Substitutions in a minibinder against the Nitrosococcus Rap1a immunity protein

An arginine on a loop, just past a helix rich in small and nonpolar side chains, marked one end of the site on the target, a Rap1a immunity protein domain-containing protein from Nitrosococcus. All structures and binding changes here came from a computational model, and none was measured.

Target sequence: MANHKFKTLTLGLWLYLLLPQIAWSDFQNGNQLLKNCTAKNDIQAKAYCIGYVAAIADVLGVGDREIGGWYACLPSHATQGDVVEIAVNWLKKHPSVRGEGASDIAAHALAKAFPCTPTP

Starting binder: PPKPGESPEERRRKSREAIEILSHAYFTSLAILEEAGEPTEEVLEIVERILENAAETAREILA

Computed backbone of the complex, before any changes:
């Protein structure tokens, strides 16, 4: 069955992929992460929040990788929503750390929620 | 524990690169799905490819 898919959908995907080359060269801190995770009516900010925290969780899940000195042992049942909630709650509870790097803060929060038990 | 022949600086750089690739893929995929509302089969296939490509690239970087 020949599939003459709408090139309009392909164009739409191209437009999303061409969305701003966000300059990540600047340090992203906890204030910026919390702002994105709690933004109202901002699909882009919410997607950034979920994607950023999920990426951190994926890197921590590689095994021998740490972020900012933090190791986390995520259980197989942890969802993207779980890890975002953990990071957001940590940021809300600890305003003094919000000036630190976002990846270190999220990794710290996940390490506290899902500590690893090293084998002696 | 670091892999043989991998410096601590190189480990941190690889982790940052993997985070950037994965976060961009997740950001893009979620934005597409949010805008689509009820995504078609074609849109779902595109999202799946984005995530699969990012996962492969991240594994290669971290290997």
């Amino acid at each position: 069955m020949a599939n003459h898919k709408f090139k309009t959908l392909t164009l739409g995907l191209w437009l999303y992929l061409l969305l701003p080359q966000i300059a990540w060269s600047d340090f992203q801190n906890g204030n910026q992460l919390l702002k994105n995770c709690t933004a109202k009516n901002d699909i882009q900010a919410k997607a950034y929040c979920i994607g950023y925290v999920a990426a951190i969780a994926d890197v921590l899940g590689v095994g021998d990788r740490e972020i900012g000195g933090w190791y986390a042992c995520l259980p197989s049942h942890a969802t993207q929503g779980d890890v975002v909630e953990i990071a957001v709650n940590w940021l809300k509870k600890h305003p003094s750390v919000r000036g630190e790097g976002a990846s270190d803060i999220a990794a710290h929060a996940l390490a506290k929620a899902f500590p690893c038990t090293p084998t002696p | 524990p670091p892999k043989p022949g991998e410096s601590p600086e190189e480990r941190r750089r690889k982790s940052r690169e993997a985070i950037e690739i994965l976060s961009h893929a997740y950001f893009t995929s979620l934005a597409i799905l949010e805008e689509a509302g009820e995504p078609t089969e074609e849109v779902l296939e595109i999202v799946e490819r984005i995530l699969e490509n990012a996962a492969e690239t991240a594994r290669e970087i971290l290997a």

The binder had 63 residues and two helices. Its first helix lay along the target's helix from Ile43 to Val62, while its N-terminal loop and the end of its second helix met target Arg65. Each variant was compared with the parent sequence, the best design up to that point.

Variant 1. The interaction made by Leu30Phe was predicted to gain greatly in strength over the parent sequence. On the binder's first helix, leucine and phenylalanine both packed against target Ala47 and Ile50, though the binder shifted its seating. The broader ring probably covered this nonpolar patch more fully. Leu30Phe was carried forward.

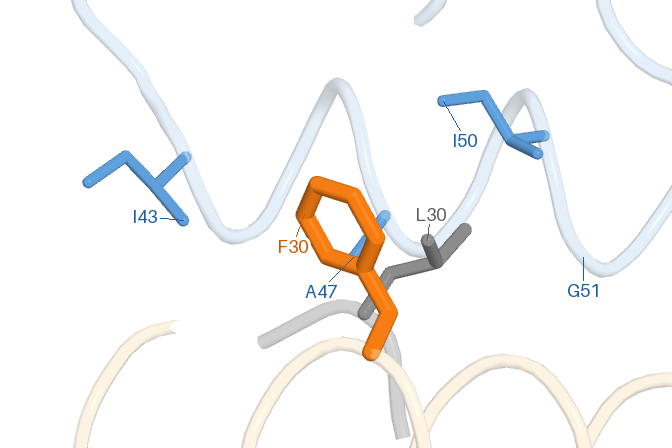
Leu30Phe near target Ile43, Ala47, Ile50 and Gly51, with the old side chain gray, the new one orange and target residues blue. Each close-up shows one of several predicted models, with close polar atoms joined by dashes; the discussion ignores those that don't recur across predictions.

Variant 2. The predicted affinity of Ile19Phe, set against the parent sequence, came out far behind. Ile19, on the first helix, had nestled among target Tyr52, Ile56, Val59 and Ile67. With phenylalanine, no reliable binding arrangement emerged, suggesting that this hydrophobic pocket could not take a rigid ring.

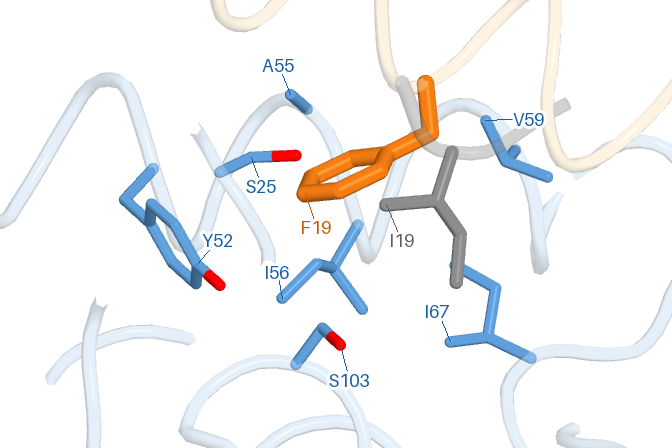
Ile19Phe among target Tyr52, Ile56, Val59 and Ile67.

Variant 3. With Leu62Phe installed, the design was expected to be an inferior binder. At the end of the second helix, phenylalanine kept leucine's packing on target Val59, Val62 and Arg65, along with the backbone hydrogen bond to Arg65. These unchanged contacts did not explain the decline.

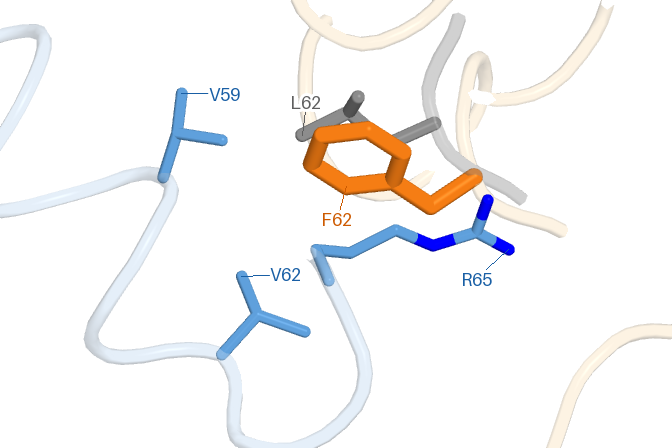
Leu62Phe beside target Val59, Val62 and Arg65.

Variant 4. For Phe27Tyr, computed affinity for the target was roughly maintained. Phe27, on the first helix, had rested on target Gln44, Ala47 and Tyr48, whereas tyrosine kept only Ala47. The ring's other contacts apparently contributed little. The parent sequence kept Phe27.

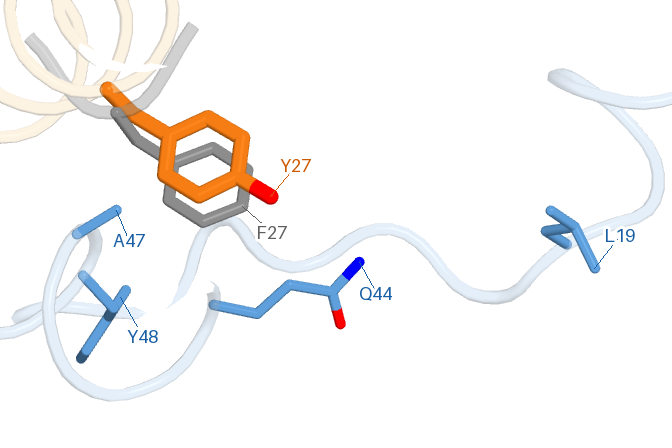
Phe27Tyr beside target Gln44, Ala47 and Tyr48.

Variant 5. The model indicated that Glu6Leu weakened the interface. Glu6, in the binder's N-terminal loop, had formed a salt bridge with target Arg65, and leucine found no lasting partner. The binder also moved, bringing its Phe30 against target Lys46, so the loss could not be assigned to the salt bridge alone.

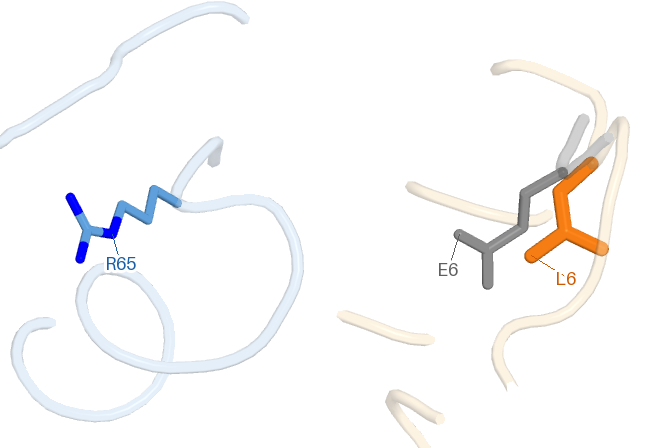
Glu6Leu near target Arg65.

Variant 6. With Leu62Asp, predicted binding went down sharply. Leucine's contacts with target Val59, Val62 and Arg65 gave way to a complex that could not be modelled with confidence. Despite the nearby arginine, a short charged side chain seemed a poor match for the valines.

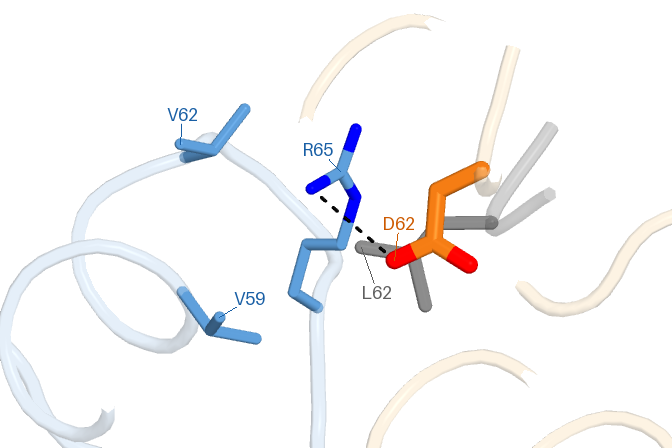
Leu62Asp beside target Val59, Val62 and Arg65.

Variant 7. The modelled interaction of Ser15Thr gained strength over the parent sequence. Ser15, on the first helix, had only grazed target Val59, Arg65 and Glu66, and threonine also brushed Ile67. Binder Arg11 now packed on Arg65 and hydrogen-bonded to the backbone of target Asp64, while the Glu6 salt bridge disappeared. The added methyl group may have helped seat the helix against this loop. Ser15Thr joined the parent sequence.

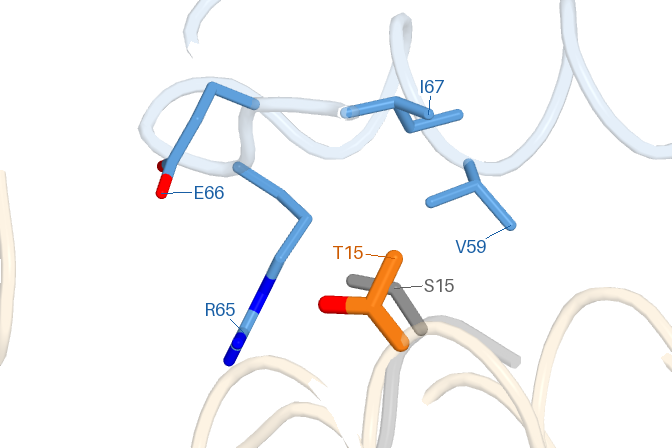
Ser15Thr near target Val59, Arg65, Glu66 and Ile67.

Variant 8. Set against the parent sequence, Ser23Val came out far behind in computed affinity. Ser23, midway along the first helix, had packed on target Tyr52, and the valine variant had no dependable placement. The helices probably ran too close here for a larger, nonpolar side chain.

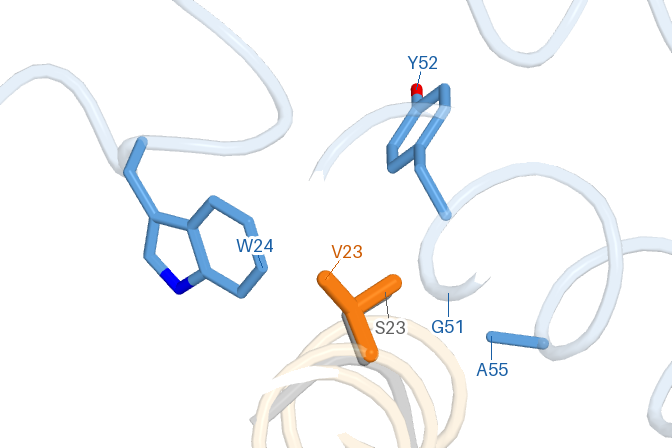
Ser23Val near target Gly51, Tyr52 and Ala55.

Variant 9. With Ala18Gly/Leu62Ile installed, the binder was predicted to be inferior. Position 18, on the first helix, only skimmed target Val59 before and after. Ile62 kept its packing and backbone hydrogen bond with target Arg65 but lost leucine's contact with Val59. Either that loss or glycine's tendency to loosen a helix could have been responsible.

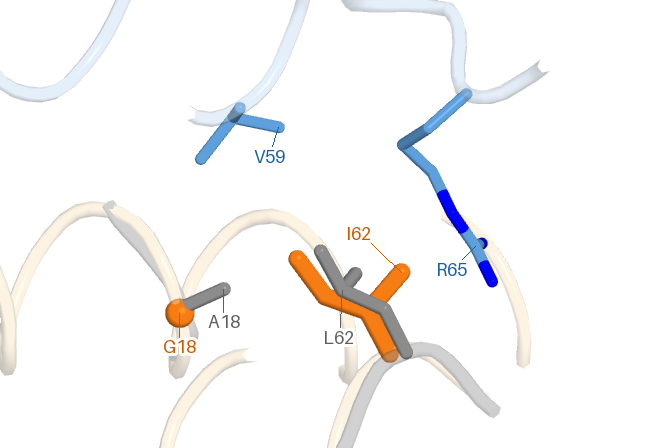
Ala18Gly/Leu62Ile near target Val59 and Arg65.

Variant 10. For Leu62Glu, predicted affinity worsened greatly. Leucine had lain against target Val59 and Arg65, but glutamate yielded no trustworthy complex. The longer acid fared like aspartate, which suggested that this spot needed nonpolar packing more than a countercharge for Arg65.

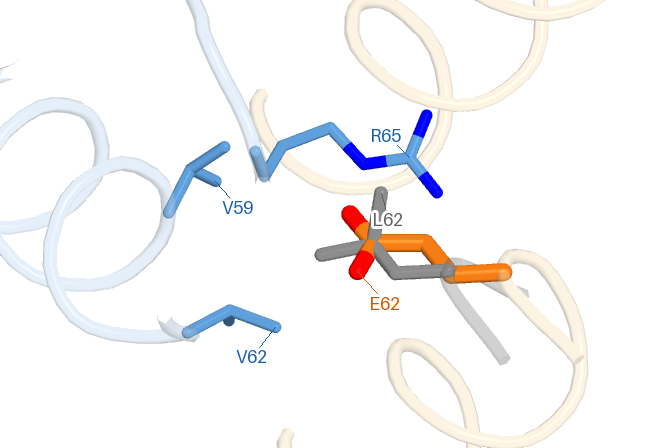
Leu62Glu beside target Val59, Val62 and Arg65.

Variant 11. According to the model, Leu62Tyr greatly weakened the interface. Tyrosine still packed on target Arg65 but lost the Val59 contact and the backbone hydrogen bond. Binder Arg11 also gave up its Asp64 hydrogen bond and Arg65 packing, and binder Ile19 left Val59. The bulky, polar-tipped ring seemed to disturb this whole end of the site.

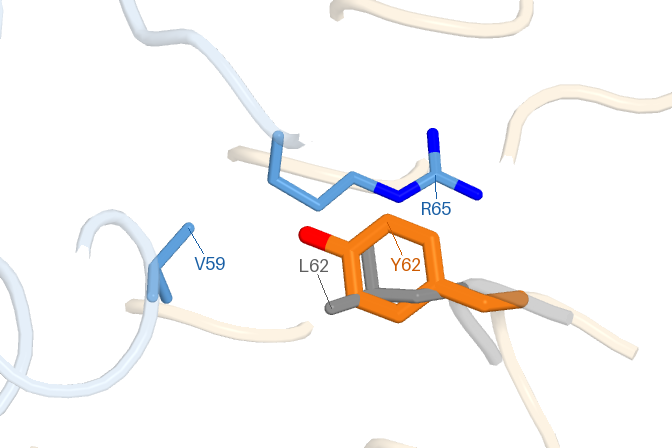
Leu62Tyr beside target Val59 and Arg65.

Variant 12. With Ser23Leu, expected binding fell steeply. Serine's fit against target Tyr52 was again replaced by an uncertain complex. Leucine favors helices more than valine does, so their shared result pointed toward crowding or the loss of serine's hydroxyl.

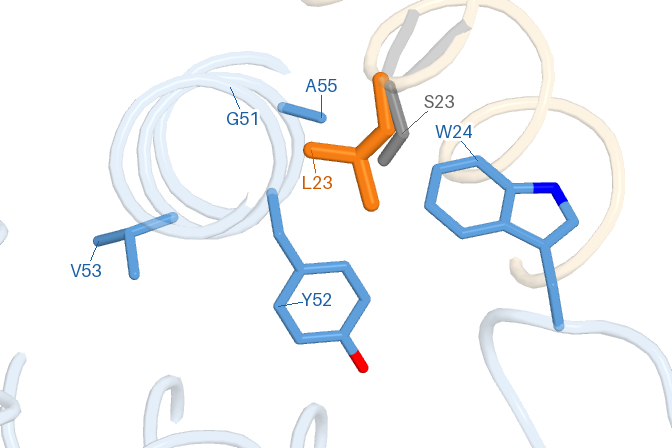
Ser23Leu near target Gly51, Tyr52 and Ala55.

Variant 13. The interaction made by Arg16His/Ala18Lys was predicted to lose much of the parent sequence's strength. On the first helix, Arg16 had packed on target Asp26, whereas histidine only grazed Asp26 and Ser103. Lys18 formed a salt bridge with target Asp64, and binder Arg12 formed another with target Asp104. However, binder Ile19 lost target Val59, and Leu62 lost its backbone hydrogen bond to target Arg65. The new charge pairs apparently did not compensate, though neither substitution was tested alone.

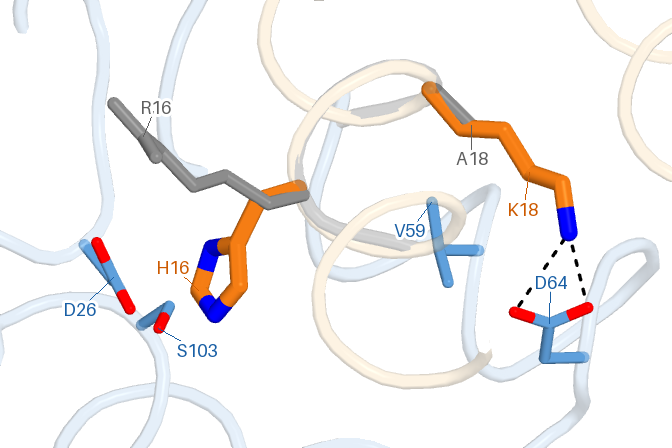
Arg16His/Ala18Lys near target Asp26, Val59, Asp64 and Ser103.

Variant 14. The computed affinity of Arg16Asn/Phe27Ile came out ahead of the parent sequence. Asn16 made only slight contact with target Asp26. Ile27 kept target Ala47 and Tyr48 and exchanged Gln44 for Gly51. The binder shifted, its Phe30 also reached Gly51, and its Arg12 paired with target Asp104. A more compact residue at 27 may have allowed a closer approach to the glycine, but the credit belonged to the pair. Both substitutions were carried forward.

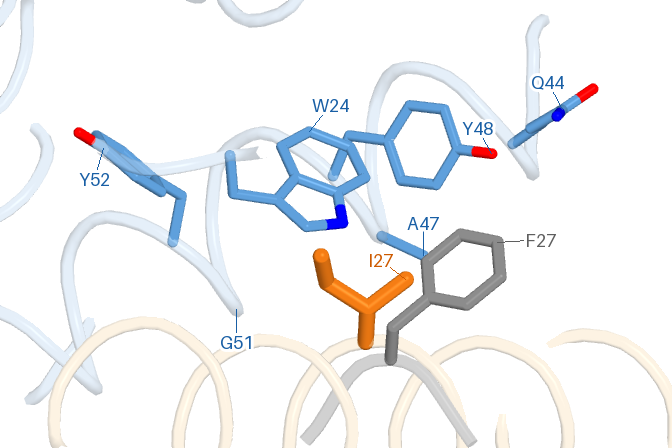
The Phe27Ile substitution near target Gln44, Ala47, Tyr48 and Gly51.

Variant 15. With Leu22Gly installed, the design was expected to be a far inferior binder. Leu22, on the first helix, had covered target Ala55, which glycine hardly reached, and binder Phe30 lost target Gly51. Removing the side chain probably left a gap and made the helix more flexible.

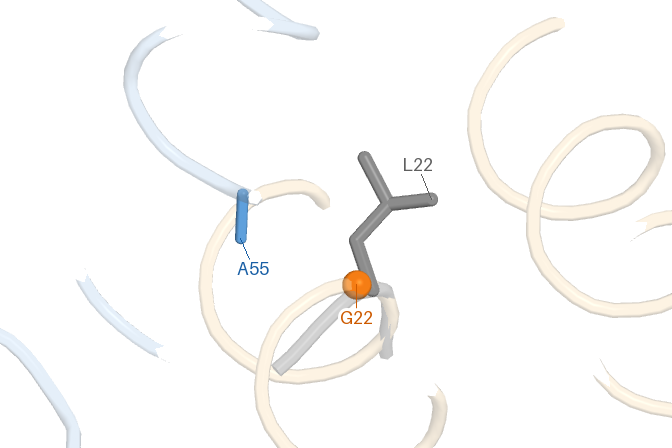
Leu22Gly opposite target Ala55.

Variant 16. For Thr15Ser, modelled affinity worsened. In this parent sequence, Thr15 packed on target Arg65 and hydrogen-bonded to it, whereas serine only brushed Val59, Arg65 and Glu66. Binder Arg11 lost its Arg65 packing and Phe30 lost target Gly51. The Glu6 salt bridge returned, as did packing of Ile19 on target Tyr52 and Leu62 on target Val59, without making up the difference. This reversal supported the value of threonine's methyl group.

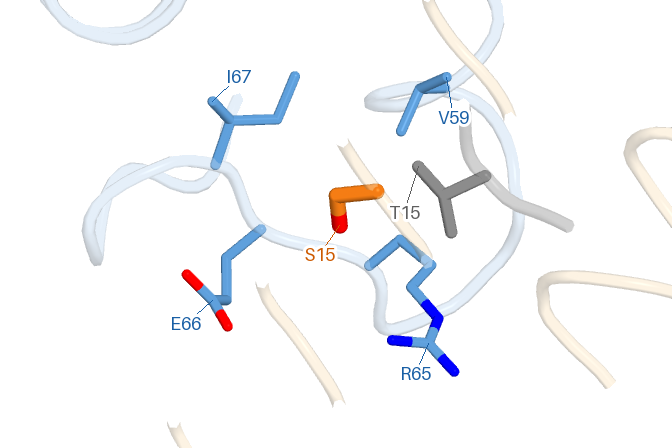
Thr15Ser near target Val59, Arg65, Glu66 and Ile67.

Variant 17. The model indicated that Glu35Gln left the strength of the interface essentially intact. Glu35, on the first helix, had only skimmed target Ile43, and glutamine made no consistent contact. Charge seemed to matter little at this edge, and Glu35 was retained.

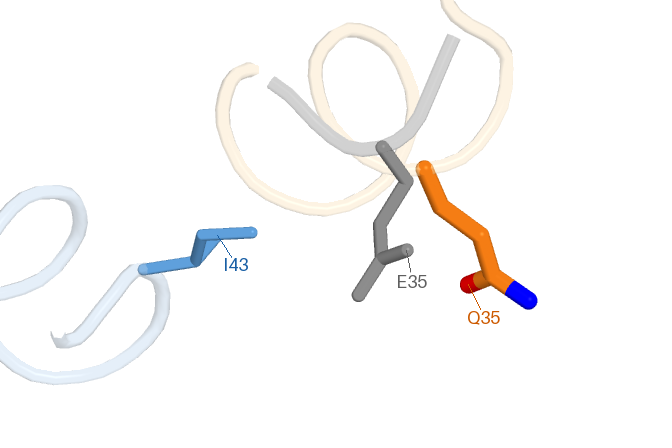
Glu35Gln near target Ile43.

The best design overall was variant 14, carrying Ser15Thr/Arg16Asn/Phe27Ile/Leu30Phe. It was predicted to bind far better than the starting binder, with a confidently modelled interface.

Final binder: PPKPGESPEERRRKTNEAIEILSHAYITSFAILEEAGEPTEEVLEIVERILENAAETAREILA

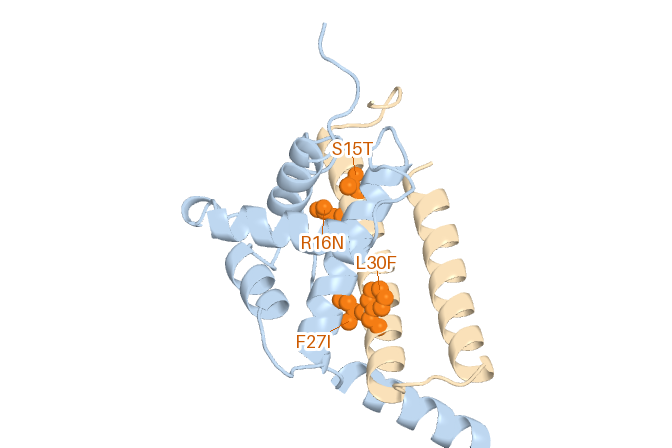
The whole final complex, with the target pale blue, the binder pale orange and side chains that differ from the start as orange spheres.

The predictions favored a largely nonpolar binder face fitted closely to the target helix. They favored phenylalanine at binder position 30 over target Ala47, Ile50 and Gly51, isoleucine at 19 against target Ile56, Val59 and Ile67, leucine at 22 over target Ala55, and a small serine at 23 against target Tyr52. Position 27 accepted either aromatic ring tried, and isoleucine there was favored together with Asn16. Binder Tyr26, which packed along the helix and hydrogen-bonded to target Asp58, was never varied.

Around target Arg65, the predictions favored threonine at binder position 15 and leucine at 62, with Arg11 contacting target Asp64, Arg65 and Glu66. They disfavored a ring at 19, larger nonpolar residues at 23, glycine at 22, acids or aromatics at 62, and leucine in place of Glu6. Added salt bridges did not guarantee a predicted gain, and close packing appeared to be the better guide.